# Tuning a nanobody against ribosome hibernation promoting factor

The target is a ribosome hibernation promoting factor from Planctomycetota, possibly one domain of it, from a family that keeps idle bacterial ribosomes dormant. The site spans the edge of a β-sheet and the helix beside it.

Target sequence: MEIIIHSRHLDATEAIKNYITKKASKLTKYSTKITKIQFTLKIEGVNNIVEAICSTAKATLVAETTNADMYAAIDLVMDKLEKQIIKQKEKLKQPRRSKKEEAAPEEEEE

Starting nanobody, 113 residues: QVQLQESGGGLVQPGGSLRLSCAASGTLANIKSLGWYRQAPGKERELVASINRDGVSAYAESVEGRFTISRDNVKNTLYLQMNSLKPEDTAMYYCRDYENDSWGQGTQVTVSS

Here is the predicted structure of the unmutated complex.
């Protein structure tokens, strides 16, 4: 898995780069098909903006977050990617999943 | 050599709607993922929405619930339906092909009274 970090109008510290790399590596626990994740860090006024482009052989998942704290923006973008990984897996589980399977709580067996 | 051409921009009043189109030529038929970005004067280019081949979409928080991204695989055309437009949506809008890292020329959207 390749991790690329770009920045605009800021100098990303080694601490920020290491934090991104550590958090991004954990995403492979949710999907082994990730080939590349590209991060773009931007600042507008007090806002830190983080874009993440997460690629597999067949698809791309994209997320962007804004926060006054750069580390918080990184955490939030990772959470958004994880949610999209889950959505991707659900779409690949065809045939269609019915909400009615959850509509009988008294059928909860243990 | 994928060429992307945006259209559908224009001037619209607050609360109005526009539909942007991004037509592609060349090898778009197998594009894995596409997205819309925007750039306002003096600001960084930002992600608006993306959609992949499997229909997984994502939106910027500022547009979620108001904008809808879609693609027509037969025509290889990407769309952005923009509803409840606000002055802060004023920007040049670009489509992007993530596989070839290609961008269109942009289409201007202006939201003003």
């Amino acid at each position: 898995m390749e991790i690329i970090i770009h920045s605009r109008h800021l100098d990303a510290t080694e601490a920020i780069k290491n934090y991104i790399t550590k958090k991004a590596s954990k995403l492979t626990k949710y999907s082994t098909k990730i080939t590349k994740i590209q991060f773009t860090l931007k600042i507008e006024g007090v806002n830190n903006i983080v874009e993440a482009i997460c690629s597999t052989a067949k698809a791309t998942l994209v997320a962007e977050t804004t926060n006054a704290d750069m580390y918080a923006a990184i955490d939030l973008v990772m959470d958004k990617l994880e949610k999209q990984i889950i959505k991707q897996k659900e779409k690949l589980k065809q045939p269609r999943r019915s909400k009615k399977e959850e509509a009988a709580p008294e059928e909860e067996e243990e | 050599q994928v060429q992307l051409q945006e259209s559908g921009g224009g001037l619209v009043q607050p609360g109005g709607s526009l539909r942007l189109s991004c037509a592609a030529s060349g090898t778009l038929a197998n594009i894995k993922s596409l997205g819309w970005y925007r750039q306002a004067p003096g600001k960084e280019r930002e992600l608006v929405a993306s959609i992949n081949r499997d229909g997984v979409s994502a939106y910027a928080e500022s547009v979620e619930g108001r904008f809808t991204i879609s693609r027509d695989n037969v025509k290889n055309t990407l769309y952005l339906q923009m509803n409840s437009l606000k002055p802060e949506d004023t920007a040049m809008y670009y489509c992007r092909d993530y596989e070839n890292d290609s961008w269109g020329q942009g289409t201007q959207v202006t939201v003003s009274s």

Numbering runs sequentially along each chain, with no antibody scheme. At the outset, the binder's framework residues Tyr37 and Leu47, along with Tyr98 in CDR3, meet the sheet around the target's Glu51, Ile53 and Val62. CDR1 lies by the target's Ala57 to Thr60, and CDR2 reaches the helix from Gln84 to Lys91.

Every structure and binding outcome here is computed, not measured. All substitutions are in the binder, and each mutant is built from and compared with the reference, the best design so far.

## 1. Y98R

Tyr98 rests against the target's Ile53 and Val62. With arginine there, the nanobody is predicted to bind far more weakly, and no reliable complex emerges. A charged side chain is probably a poor cover for these greasy residues.

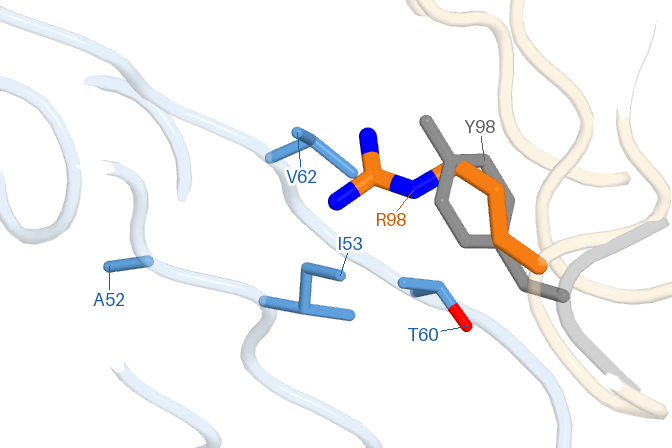
Y98R near the target's Ile53, Thr60 and Val62, with the old side chain gray, the new one orange and target residues blue. Each close-up shows one of several predicted models, with close polar atoms joined by dashes; the text counts only contacts that most of the models share.

## 2. G55R

Gly55, in CDR2, only grazes the target's Lys91. The mutant is predicted to bind more tightly and becomes the reference. Arg55 hydrogen-bonds to Lys91 through its backbone, so the gain may come from steadying the loop more than from the added charge.

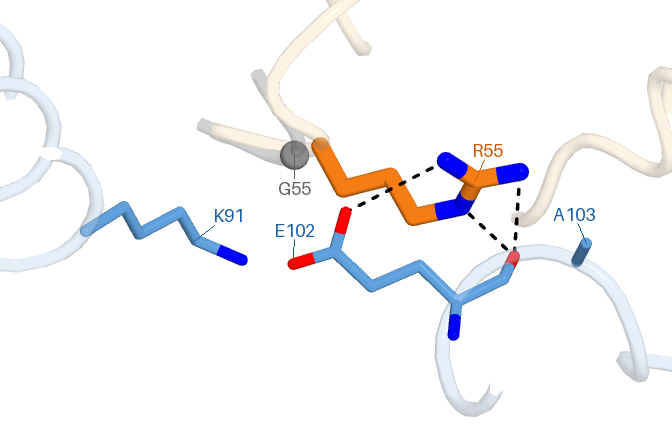
G55R beside the target's Lys91, Glu102 and Ala103.

## 3. R55G + S57T + E99Y

Arg55 makes that backbone bond, Ser57 brushes the target's Lys87, and Glu99 has no lasting partner. Much weaker binding is predicted, with no dependable pose. The starting design docks with Gly55, which casts suspicion on the other two substitutions, but they cannot be separated.

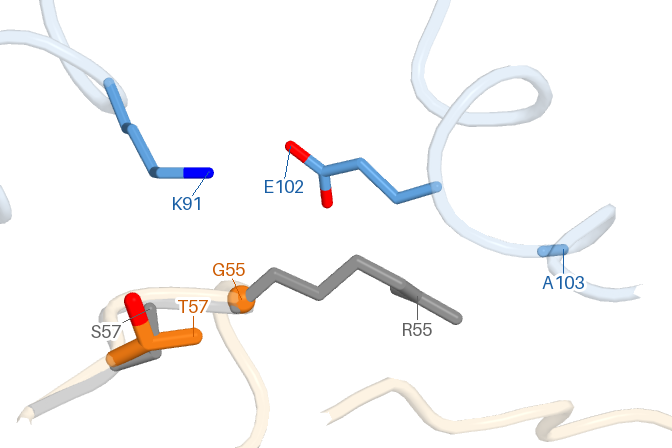
R55G and S57T, with the target's Lys91, Glu102 and Ala103.

## 4. N52E

Asn52 bridges sheet and helix, hydrogen-bonding to the target's Thr60 backbone and Gln88. Glutamate is predicted to bind far more weakly, and the model cannot place the binder with confidence. The gap is probably too confined for a longer, charged side chain.

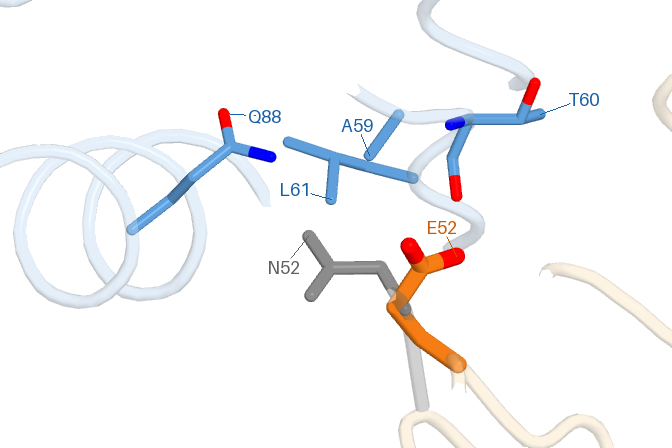
N52E among the target's Ala59, Thr60, Leu61 and Gln88.

## 5. R53S

Arg53 hydrogen-bonds to the backbone of the target's Lys58. The serine mutant is expected to bind much more weakly and finds no convincing pose. Serine presumably lacks the reach, although the lost positive charge could matter too.

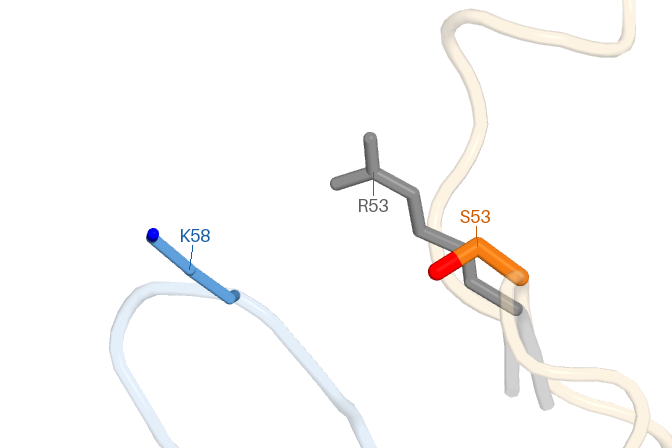
R53S next to the target's Lys58.

## 6. N52T

Asn52 still links the target's Thr60 backbone and Gln88. With threonine, the design is predicted to bind far more tightly, and it takes over as the reference.

Thr52 gives up the Thr60 bond, keeps Gln88 and nestles against the target's Ala59. The binder's Ser33, Tyr98 and Glu99 all gain contacts with Thr60, while its Ser50 and Val56 lose touch with the target's Val62 and Leu61, respectively. A compact side chain offering both hydroxyl and methyl seems to let the surrounding loops settle onto the strand.

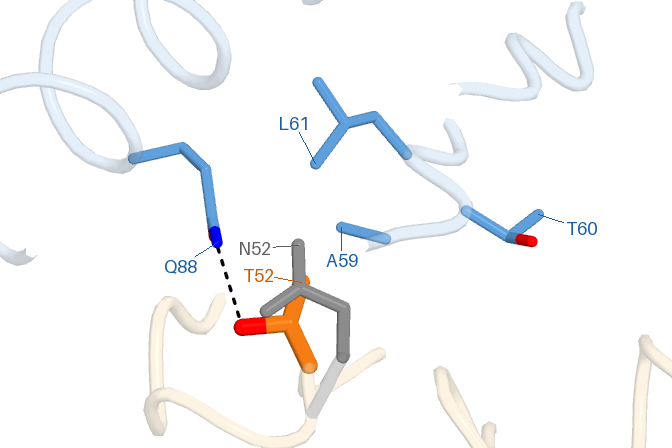
N52T among the target's Ala59, Thr60, Leu61 and Gln88.

## 7. T52N + R55G + A58T

Thr52 contacts the target's Ala59 and Gln88, Arg55 now only skims Lys91, and Ala58 lies against Gln84. This combination is predicted to bind more weakly. The pose shifts: Asn52 resumes its old bonds, Thr58 stays on Gln84, and the binder's Ser33 and Tyr98 lose their new Thr60 contacts. Undoing two earlier gains is explanation enough, so Thr58 is hard to judge.

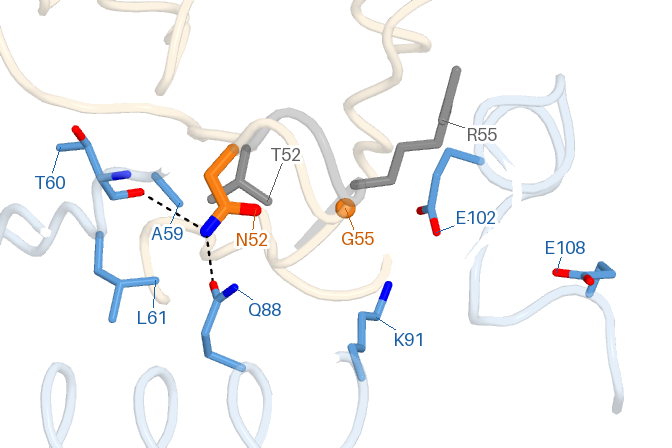
T52N and R55G, with the target's Ala59, Thr60, Gln88 and Lys91.

## 8. T52L

Thr52 sits against the target's Ala59 and bonds to Gln88. Predicted binding is far weaker with leucine, and no trustworthy complex forms. Leucine cannot make the hydrogen bond and is probably too bulky.

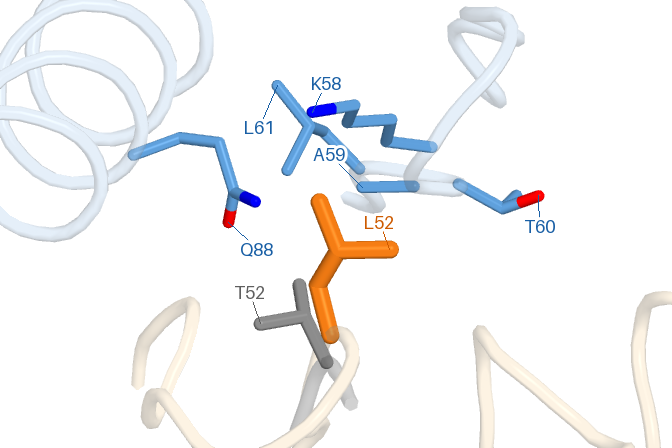
T52L near the target's Ala59, Thr60, Leu61 and Gln88.

## 9. T52S

This removes only the methyl from Thr52, the partner of the target's Ala59 and Gln88. The mutant is predicted to bind more weakly. In a shifted pose, Ser52 makes just glancing contact with the target's Ala59 to Leu61, and the binder's Arg45 loses its backbone bond to the target's Lys42. The methyl likely fills space and helps orient the hydroxyl.

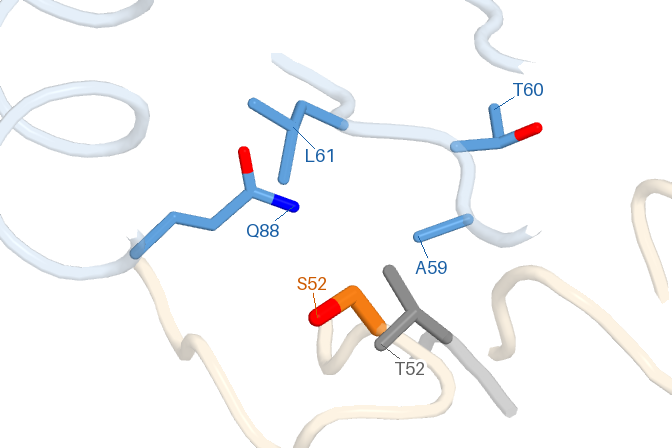
T52S among the target's Ala59, Thr60, Leu61 and Gln88.

## 10. K32M + S57Y + A58L

Lys32 lies along the target's Lys58 and Ala59 and bonds to its Thr56 backbone; Ser57 grazes Lys87, and Ala58 touches Gln84. The trio is predicted to bind much more weakly, without a credible pose. Two larger side chains may crowd the helix, but no single substitution can be blamed.

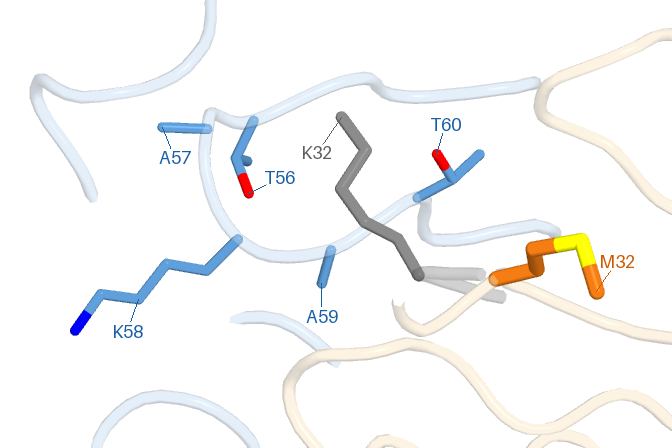
K32M by the target's loop and strand from Thr56 to Thr60.

## 11. R53K + D54E + A58D

In this reference Arg53 has no persistent contact, Asp54 bonds to the target's Gln88, and Ala58 touches Gln84. Tighter binding is predicted, and all three substitutions are carried forward.

Glu54 keeps Gln88, stretches along the target's Lys91 and Leu92, and bonds to Lys91 through its backbone. Asp58 forms a salt bridge with the target's Lys80, which the binder's Tyr59 backbone also engages. Lys53 merely brushes the target's Glu108. Acids plausibly suit this lysine-rich helix, though the credit cannot be divided.

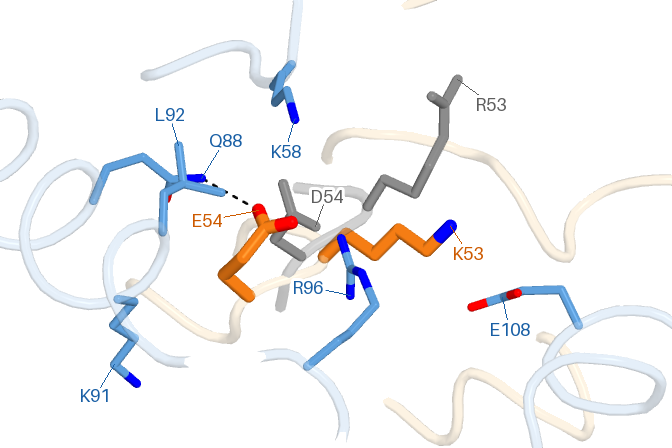
D54E and R53K, with the target's Gln88, Lys91, Leu92 and Glu108.

## 12. K32P + R55G + D58L

Lys32 bonds to the target's Ala57 backbone, the Arg55 backbone bonds to Lys91, and Asp58 pairs with Lys80. The mutant is predicted to bind far more weakly and has no well-defined pose. Leucine cannot keep the salt bridge and proline may distort CDR1; either could contribute, as could the return to glycine.

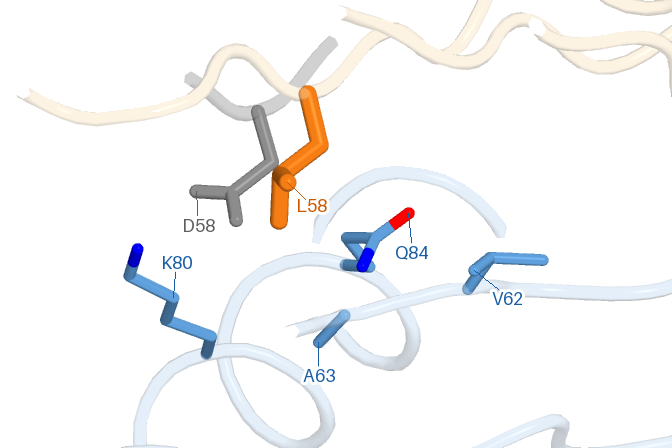
D58L near the target's Lys80, Gln84, Val62 and Ala63.

## 13. Y98S

Tyr98 now covers the target's Ile53, Thr60 and Val62. Serine is expected to bind much more weakly, and docking becomes unreliable. Taken with the arginine mutant, this suggests the patch needs a broad, largely nonpolar surface.

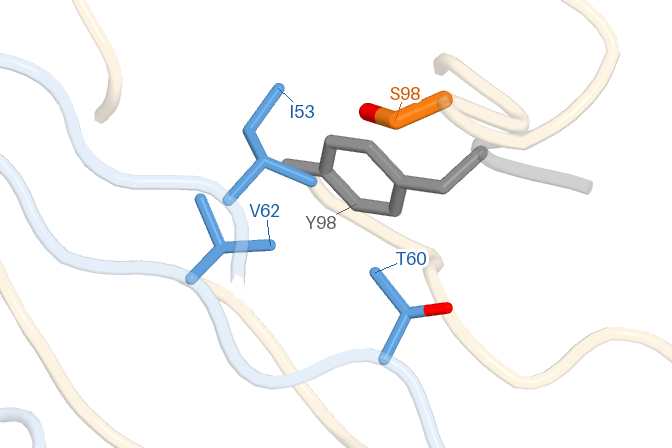
Y98S over the target's Ile53, Thr60 and Val62.

## 14. N30S

Asn30, in CDR1, makes no consistent contact with the target. Predicted binding is essentially unchanged, and the reference stays. Ser30 finds no partner either, as fits a position outside the interface.

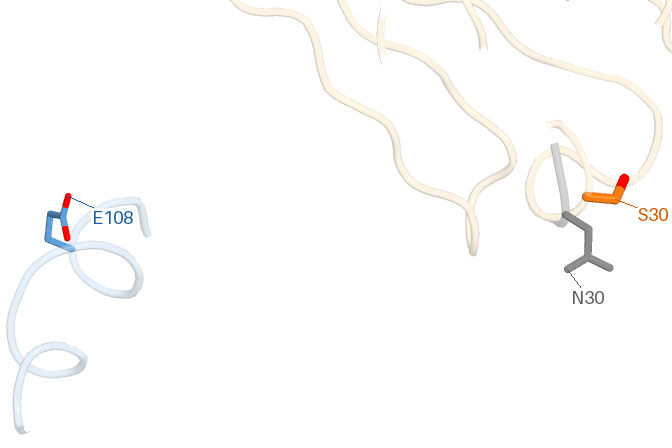
N30S, shown with the target's Glu108.

## 15. K32Y + Y98W

Lys32 contacts the target's Ala57, Lys58 and Ala59, while Tyr98 covers Ile53, Thr60 and Val62. The pair is predicted to bind more tightly, making it the new reference.

Trp98 covers the same patch with a larger ring, and Tyr32 leans on Lys58 alone. As the pose shifts, the binder's Glu99 gains a bond to the Thr60 backbone and its Glu54 loses the backbone bond to Lys91. Fuller burial of the patch is an attractive explanation, but neither substitution is tested alone.

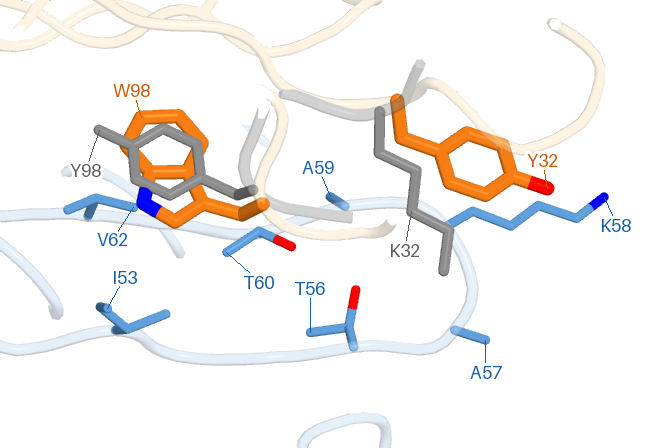
K32Y and Y98W, with the target's Ile53, Lys58, Thr60 and Val62.

## 16. D58E + Y59H

Both residues engage the target's Lys80, Asp58 by a salt bridge and Tyr59 through its backbone. The mutant is predicted to bind far more weakly, with no secure placement. Since the charge is kept and histidine could make the same backbone bond, the contacts do not readily explain this. Side-chain length at 58 or the ring at 59 may matter.

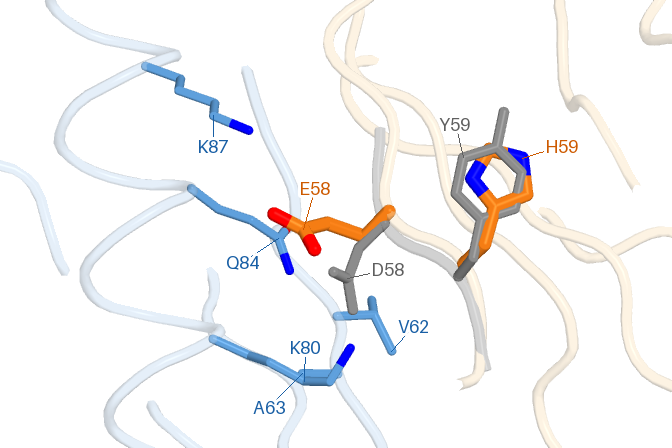
D58E and Y59H near the target's Lys80, Gln84 and Lys87.

## 17. Y32L + T52S

Tyr32 leans on the target's Lys58, and Thr52 both touches and bonds to Gln88. Together the substitutions are predicted to bind more weakly. Leu32 contacts Lys58 and the target's Ala59, while Ser52 keeps the hydrogen bond but loses the close fit. The binder's Glu99 also loses its bond to the Thr60 backbone, although its Glu54 and Arg55 regain bonds to Lys91. Serine alone scores poorly in mutant 9, so the missing methyl is the likelier cause.

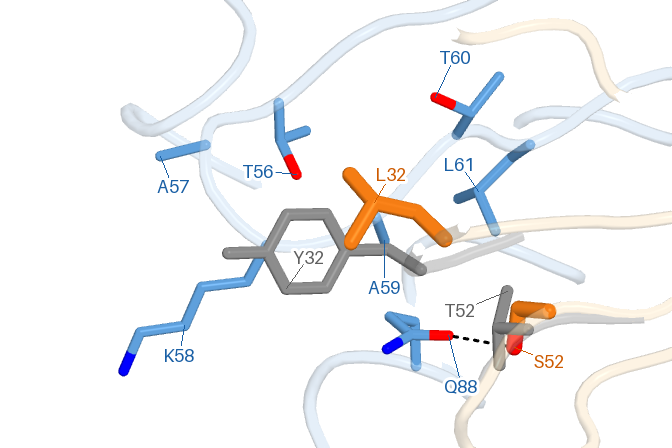
Y32L and T52S, with the target's Lys58, Ala59, Thr60 and Gln88.

## 18. S33Y

Ser33 sits against the target's Thr60 and bonds to its backbone. With tyrosine, much weaker binding is predicted and no firm pose is found. There is probably no room for a ring so close to the strand.

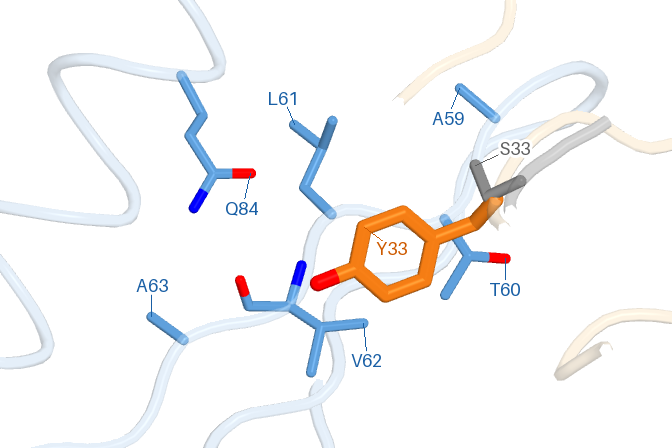
S33Y beside the target's Ala59, Thr60, Leu61 and Val62.

## What this target wants from a binder

The best design is mutant 15, carrying K32Y + N52T + R53K + D54E + G55R + A58D + Y98W. It is predicted to bind far more tightly than the starting nanobody, with a confidently modelled interface.

Final sequence: QVQLQESGGGLVQPGGSLRLSCAASGTLANIYSLGWYRQAPGKERELVASITKERVSDYAESVEGRFTISRDNVKNTLYLQMNSLKPEDTAMYYCRDWENDSWGQGTQVTVSS

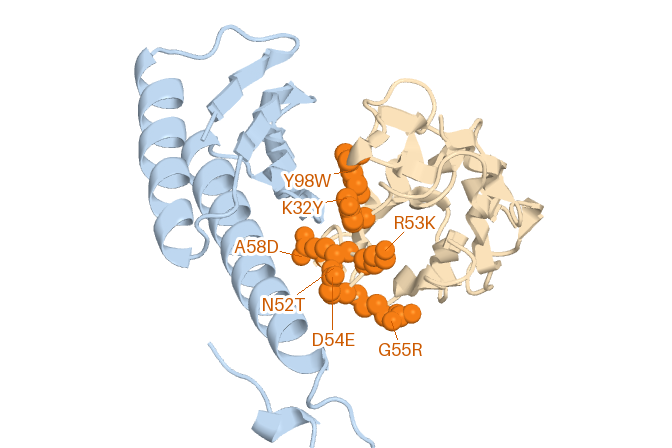
The final complex, with the target pale blue, the binder pale orange and side chains that differ from the start as orange spheres.

On the sheet, the predictions favor a large aromatic at binder position 98, over the target's Ile53, Thr60 and Val62, and a small serine at 33 against the Thr60 backbone. Position 52 does best with threonine, compact and able to bond to the target's Gln88. Tyrosine fits at 32, though its own contribution is unresolved.

Along the helix, they favor Glu54 by the target's Gln88 and Lys91 and Asp58 at its Lys80, both supported only as part of a group, and arginine over glycine at 55. A long basic residue looks safest at 53. The binder's Tyr37, Leu47 and Val56 hold their places at the interface but are never varied.

The predictions argue against arginine or serine at 98, glutamate, leucine or serine at 52, serine at 53 and a bulky ring at 33. Larger residues at 57 and 58 also warrant caution, although they fare badly only in combinations.